# Nanobody edits against an F-type ATPase epsilon subunit

## The target and its site

The target is subunit epsilon of the F-type H+-transporting ATPase from Peptostreptococcus, possibly a single domain of it. The site comprises strand residues K11 to E16, K52, K55, M57, E82 and W83, with loop residue D53. Structures and effects on binding are computed throughout, not measured.

Target sequence: MFKLKVVTPHKTFYDEIAEMVIFKTIVGDRAILRGHVPIVTGIKEGKLKIKKDGKFMYAEIGNGFVTVDPNSETVIVTERAEWGAEE

Starting nanobody: QVQLVESGGGLVQAGGSLRLSCTASGRSVSTLGMAWFRQAPGKERDRVSAITAPLGRTWYHDSVKGRFTISRDNAKNTVYLQMNSLKPEDTAVYYCAASLGYQIRSEEDVDYWGQGTQVTVSS

Here is the predicted structure of the unmutated complex.
Amino acid sequence: MFKLKVVTPHKTFYDEIAEMVIFKTIVGDRAILRGHVPIVTGIKEGKLKIKKDGKFMYAEIGNGFVTVDPNSETVIVTERAEWGAEE
Amino acid sequence: QVQLVESGGGLVQAGGSLRLSCTASGRSVSTLGMAWFRQAPGKERDRVSAITAPLGRTWYHDSVKGRFTISRDNAKNTVYLQMNSLKPEDTAVYYCAASLGYQIRSEEDVDYWGQGTQVTVSS
């Protein structure tokens, strides 16, 4: 598990523990789990998947960036975010 | 763009029960963090119970745990607060609150408020 924060210009969309987060990049989908190496990379608009308590939650997000620090703390900054229906 | 309308408040004797309803329009309640707050006379507005989007995890203030139950009915686009074993200390205006984010932990998270419904518990 790791800390995940998803923020938009006007609101913190998600600020809780997660087991996994999956987002789109220009080179394909990426997954972050605890122990992932530190990175800073761009996010393409599209589906965001967050795993918590063994279940996936789905959101639509805009373009943005993700940072992962040495403690796996993950911050996604995006233009917009909105919950969607389950897959 | 989201509107919240509370109902179900009223006068009840101690030990009784009430069910509050909060019907949303403009957006599905399954995509909203939802909460009930209450404000007693002369006191600050406090969070009573909350339910997260989209998986529906619940939270209760210690003073109501075991007596109150938050639930939602996606078909009716409504969130409920079932209040059992009511005490005079539960007397307050109850407000429905909604957030576009995951959860409501405090008033700072709230994007939309209802007008409130009065609950009065007599001895």
């Amino acid at each position: 598990m790791f800390k995940l924060k998803v923020v938009t210009p006007h609101k913190t969309f998600y600020d809780e523990i997660a087991e996994m987060v999956i987002f789109k990049t220009i080179v394909g989908d990426r997954a972050i789990l605890r122990g992932h190496v530190p990175i800073v990379t761009g996010i393409k608009e599209g589906k965001l998947k967050i795993k918590k308590d063994g279940k996936f939650m789905y959101a639509e997000i805009g373009n943005g960036f993700v940072t992962v620090d040495p403690n796996s703390e993950t911050v996604i900054v995006t233009e917009r975010a909105e919950w969607g229906a389950e897959e | 763009q989201v509107q919240l309308v509370e109902s179900g408040g009223g006068l009840v004797q101690a030990g009784g029960s009430l069910r509050l309803s909060c019907t949303a329009s403009g957006r599905s309640v399954s995509t909203l963090g939802m909460a009930w707050f209450r404000q007693a006379p002369g006191k600050e507005r406090d969070r009573v119970s909350a339910i997260t989007a989209p998986l529906g995890r619940t939270w209760y203030h210690d003073s109501v745990k075991g007596r109150f139950t938050i639930s939602r009915d996606n078909a009716k686009n409504t969130v409920y607060l079932q209040m059992n074993s009511l005490k005079p200390e539960d007397t307050a205006v109850y407000y429905c609150a909604a957030s576009l984010g995951y959860q409501i932990r405090s008033e700072e998270d709230v994007d939309y408020w209802g007008q409130g419904t009065q609950v009065t518990v007599s001895s």

Each chain is numbered sequentially, without an antibody numbering scheme. Each round edits the current lead, initially the starting nanobody, and is compared with it.

## CDR2 and the contacts around it

Round 1, R27G/L55I/R57V, is computed to be strongly unfavorable. In the lead, R27 of CDR1 forms a salt bridge with target E82, while in CDR2, L55 rests against target K55 and M57, and R57 pairs with target D53. The variant cannot be placed reliably, perhaps because it removes these charge pairs while reshaping a nonpolar contact.

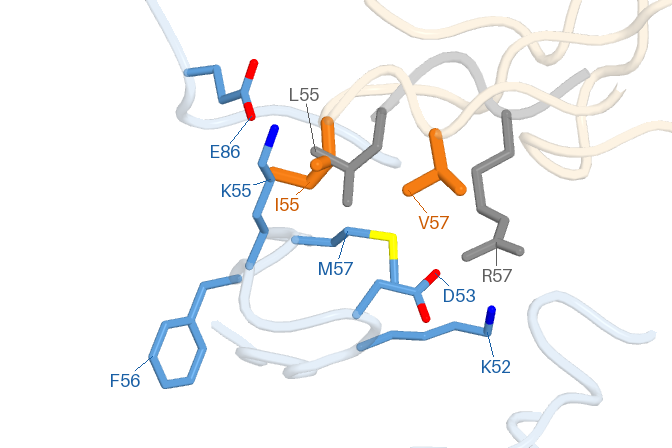
L55I and R57V near target K52, D53, K55 and M57, with old side chains gray, new ones orange and target residues blue. Only one of the repeated predictions is pictured each time, with dashes for its possible hydrogen bonds; the text counts only contacts that most of the models share.

In round 2, L55E/R105N/D109E is also computed to be highly unfavorable, and its pose is uncertain. Glutamate puts a charge where L55 lay against target M57. In CDR3, R105 only grazed target D15, whereas D109 made a backbone hydrogen bond with target K11. Their separate effects are unknown.

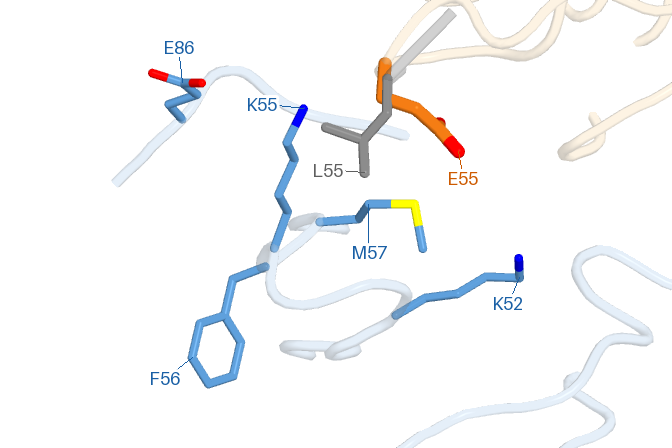
L55E beside target K52, K55 and M57.

## CDR3 along the target strands

Round 3 makes one edit, G101L, with a strongly unfavorable computed result. This CDR3 glycine lightly contacts target K11, F13 and W83. No dependable pose is found with leucine, suggesting that it is too large or wrongly shaped for the space.

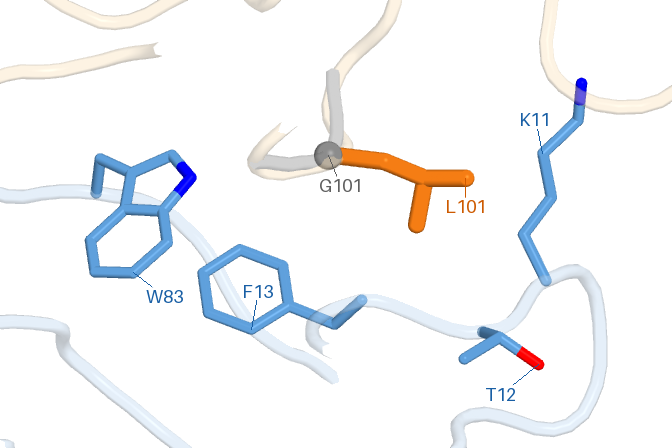
G101L among target K11, T12, F13 and W83.

R27W/S99G/Y102G, in round 4, is computed to be very unfavorable and leaves the binding mode unresolved. In the lead, Y102 of CDR3 hydrogen-bonds backbone to backbone with target F13 and lies against Y14, E16, K52, M57 and W83. Glycine offers no ring to cover that surface. The edits also remove the charge facing target E82 and the S99 hydroxyl that bonded to target K11.

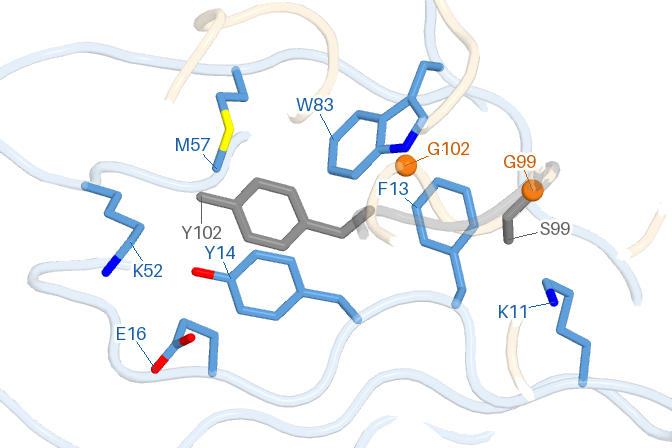
Y102G and S99G, laid onto the earlier pose, with target K11, F13, Y14 and W83.

For round 5, R57K/D111S, the computed effect is again strongly unfavorable, with no reliable placement. Lysine keeps the positive charge that faced target D53, but serine cannot replace the salt bridge from D111 of CDR3 to target K11. That loss is a plausible cause, though it is not tested alone.

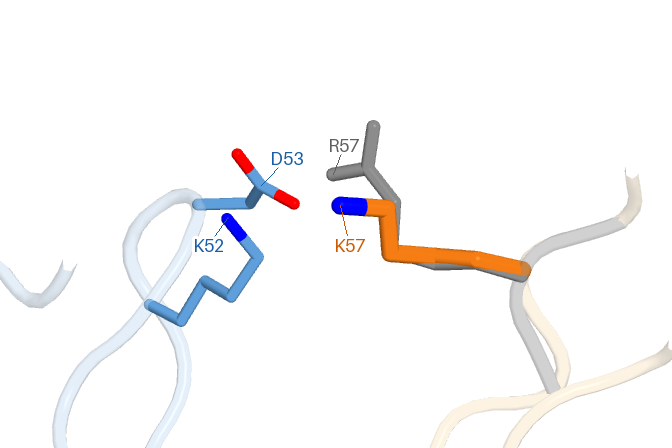
R57K, laid onto the earlier pose, beside target K52 and D53.

Round 6 introduces L100F/Y102W/R105W and is computed to be markedly unfavorable. L100 had made only glancing contact with target K11, F13 and W83, and R105 with D15. Bulky new rings on both sides of an enlarged residue 102 may crowd CDR3, but the pose is too uncertain to tell.

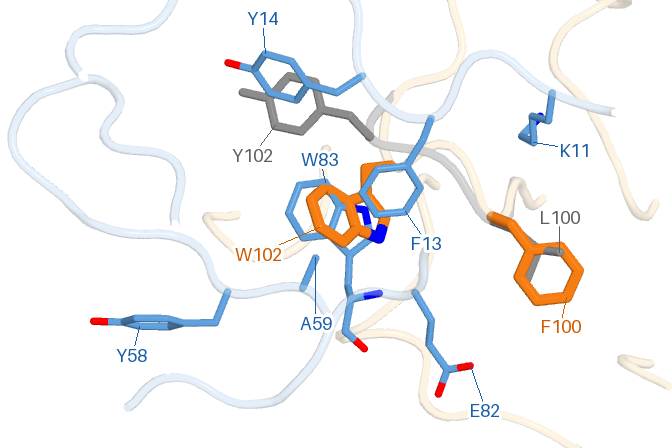
Y102W and L100F, laid onto the earlier pose, near target K11, F13, Y14 and W83.

## The CDR2 and CDR3 loops

G56S, the sole edit of round 7, is computed to be strongly favorable and becomes the current lead. Neither glycine nor serine at this CDR2 position holds a steady target contact. Elsewhere, L55 gains contact with target K52, Q103 hydrogen-bonds to the backbone of target D15, and R105 settles against D15. Serine permits fewer backbone conformations than glycine, so it may act indirectly by steadying the loop.

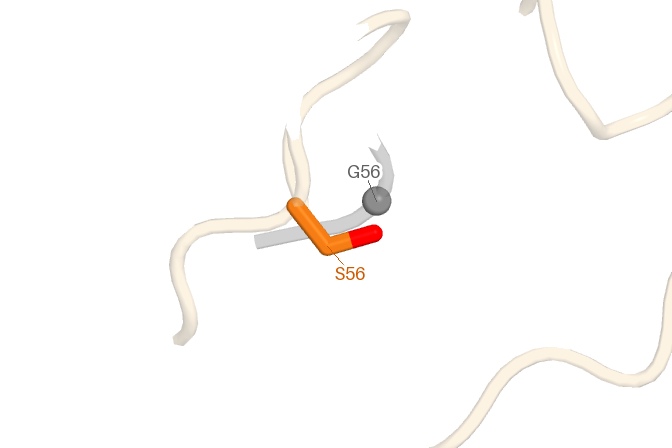
G56S, with no target residue near enough to be drawn.

Round 8, R57S/L100D/Y102N, is computed to be heavily unfavorable, and the model finds no trustworthy pose. The edits remove the salt bridge to target D53, put a charge near target F13 and W83, and exchange the broad tyrosine ring for a small amide. The CDR3 changes seem poorly matched to this aromatic surface.

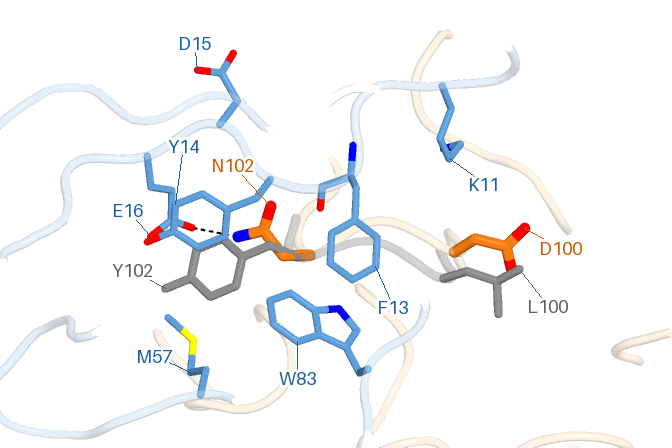
Y102N and L100D near target K11, F13, Y14 and W83.

In round 9, S99T/G101V/Q103R is computed to be favorable and is carried forward. V101 sits against target K11 and F13, which glycine only brushed. R103 trades the glutamine's contacts with target D15 for a salt bridge to E16. T99 loses the hydrogen bond to target K11, and R105 and D111 lose some packing against D15 and K11, respectively. Compact valine may fit where leucine did not, although the gain belongs to the edits as a group.

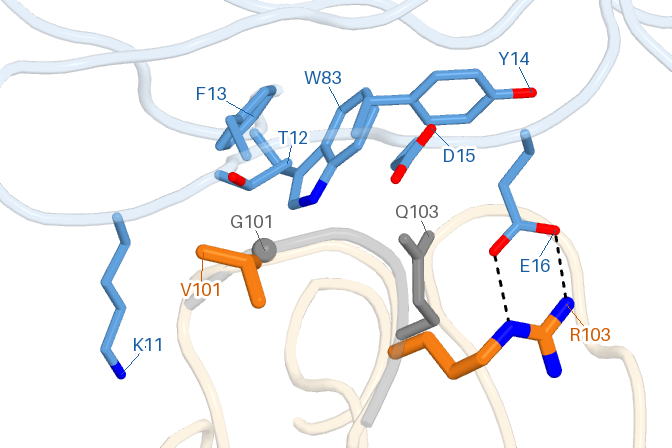
G101V and Q103R with target K11, F13, D15 and E16.

## Position 102 and its surroundings

The computed outcome of round 10, P54V/R57K/Y102H, is strongly unfavorable. Much of the interface persists: V54, like proline, contacts target M57 and W83, K57 keeps the salt bridge to target D53, and H102 retains the backbone bond to target F13. Binder A53 and V101 even gain contacts with target W83. The smaller histidine no longer reaches target K52, and losing proline may loosen CDR2, but the contacts do not fully explain so large a decline.

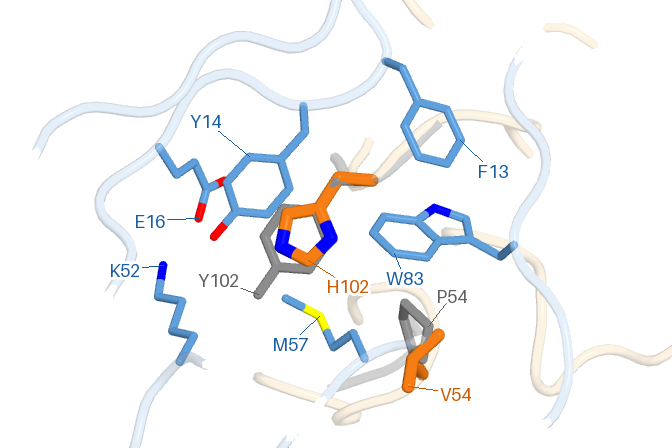
Y102H and P54V with target F13, Y14, K52, M57 and W83.

Y102I/V110W, in round 11, is computed to be very unfavorable and gives no dependable complex. Branched isoleucine lacks the flat ring that lay between target Y14, M57 and W83. Tryptophan adds bulk where V110 of CDR3 scarcely met target K11. Either could disturb the loop.

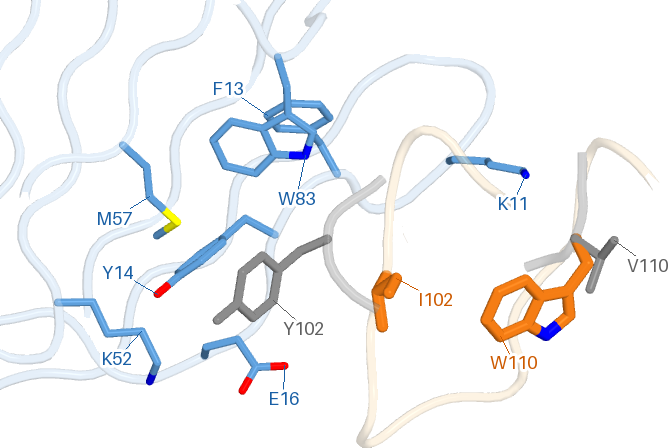
Y102I and V110W, laid onto the earlier pose, near target K11, Y14, M57 and W83.

Round 12 tests V101D/Y102F/D111N, computed to be sharply unfavorable, again without a reliable pose. Aspartate puts a charge where valine met target K11 and F13, and asparagine removes the charge paired with K11. Phenylalanine drops only the tyrosine hydroxyl, whose value cannot be judged amid these other changes.

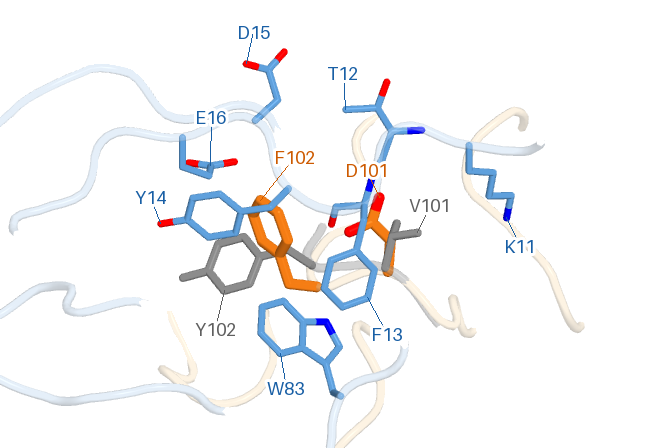
Y102F and V101D, laid onto the earlier pose, with target K11, F13, Y14 and W83.

## The acidic edge and the W83 side

R105K, in round 13, is computed to be about neutral, and the lead is retained. In that lead, R105 forms salt bridges with target D15 and E16 and a hydrogen bond to the D15 backbone. Lysine keeps only the D15 salt bridge, which suggests that the extra arginine contacts add little.

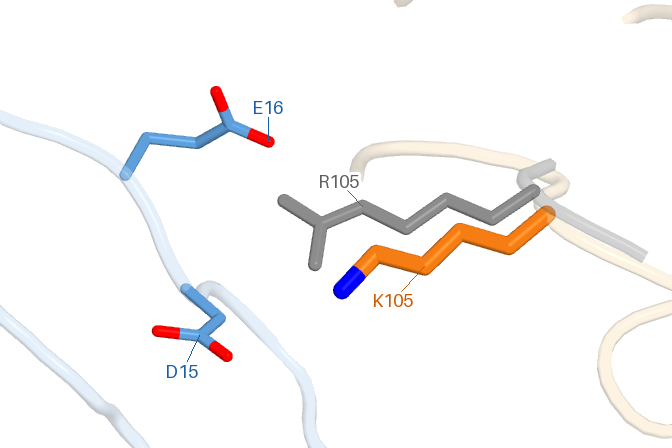
R105K beside target D15 and E16.

Round 14, T31I/D109Q, is computed to be unfavorable. Isoleucine in CDR1 contacts target W83, as threonine did. Q109, however, loses the backbone hydrogen bond with target K11, and binder R27 loses one to the W83 backbone. Removing an acid near K11 may contribute to the decline.

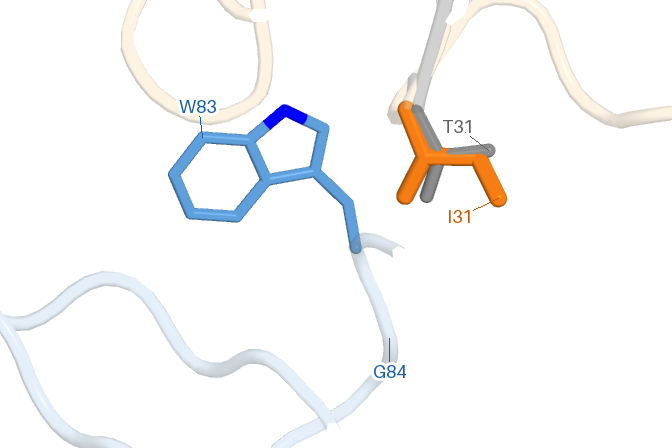
T31I next to target W83 and G84.

With T31V/Y102L in round 15, the computed effect is strongly unfavorable and the pose is uncertain. Valine is close in shape to the threonine beside target W83, though it lacks the hydroxyl. Leucine is the larger change and probably cannot reproduce the tyrosine's reach across target Y14, E16, K52, M57 and W83.

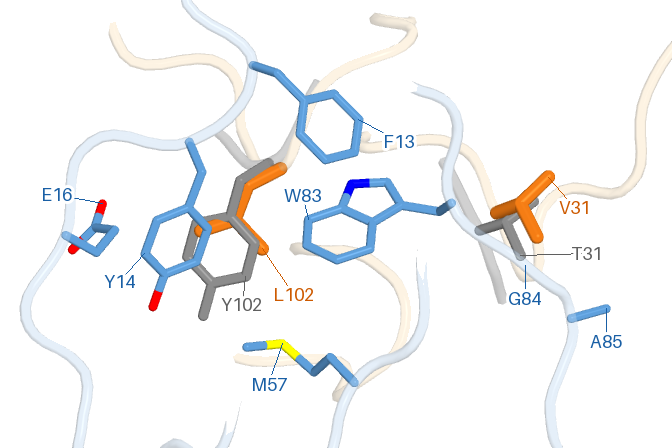
Y102L and T31V near target Y14, E16, M57 and W83.

Round 16, G33A/R57S, is computed to be favorable and becomes the lead. Position 33 in CDR1 has no steady target contact before or after. S57 gives up the salt bridge and only skims target D53, and binder R27 loses its hydrogen bond to the W83 backbone. The contacts do not explain the gain, though alanine might stiffen CDR1. Because R57S is tolerated here, the CDR3 edits are the likelier cause of the decline in round 8.

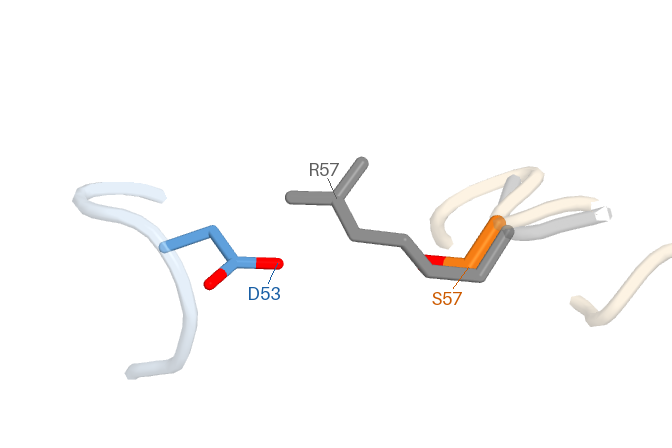
R57S beside target D53.

## The complete interface

The best design overall is the round 16 lead, carrying G33A/G56S/R57S/S99T/G101V/Q103R. Its interface is confidently modelled, and its predicted binding is much better than that of the starting nanobody.

Final nanobody: QVQLVESGGGLVQAGGSLRLSCTASGRSVSTLAMAWFRQAPGKERDRVSAITAPLSSTWYHDSVKGRFTISRDNAKNTVYLQMNSLKPEDTAVYYCAATLVYRIRSEEDVDYWGQGTQVTVSS

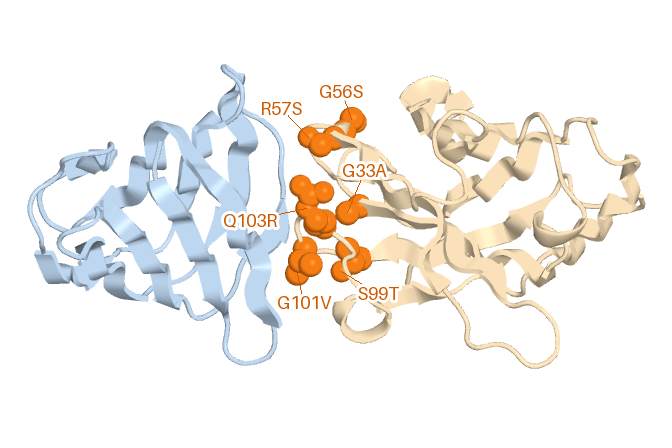
The final complex, with the target pale blue, the binder pale orange and side chains that differ from the start as orange spheres.

The predictions favor a tyrosine at binder position 102, with its backbone bonded to target F13 and its ring spread across Y14, E16, K52, M57 and W83. Every variant replacing it is computed to be strongly unfavorable, although each carries other edits too. Around it, the favored design places compact, nonpolar V101 against target K11 and F13, P54 and L55 over target M57, and T31 against target W83.

Matching charges border this core: binder R27 faces target E82, R103 and R105 face target E16 and D15, and D109 and D111 lie by target K11. Lysine serves about equally at 105, and the salt bridge to target D53 appears dispensable. Away from direct contact, serine is clearly preferred to glycine at binder position 56.

The predictions argue against leucine at 101 and, less directly, against added aromatic bulk in CDR3, acids at 55, 100 or 101, and loss of the aspartates facing target K11.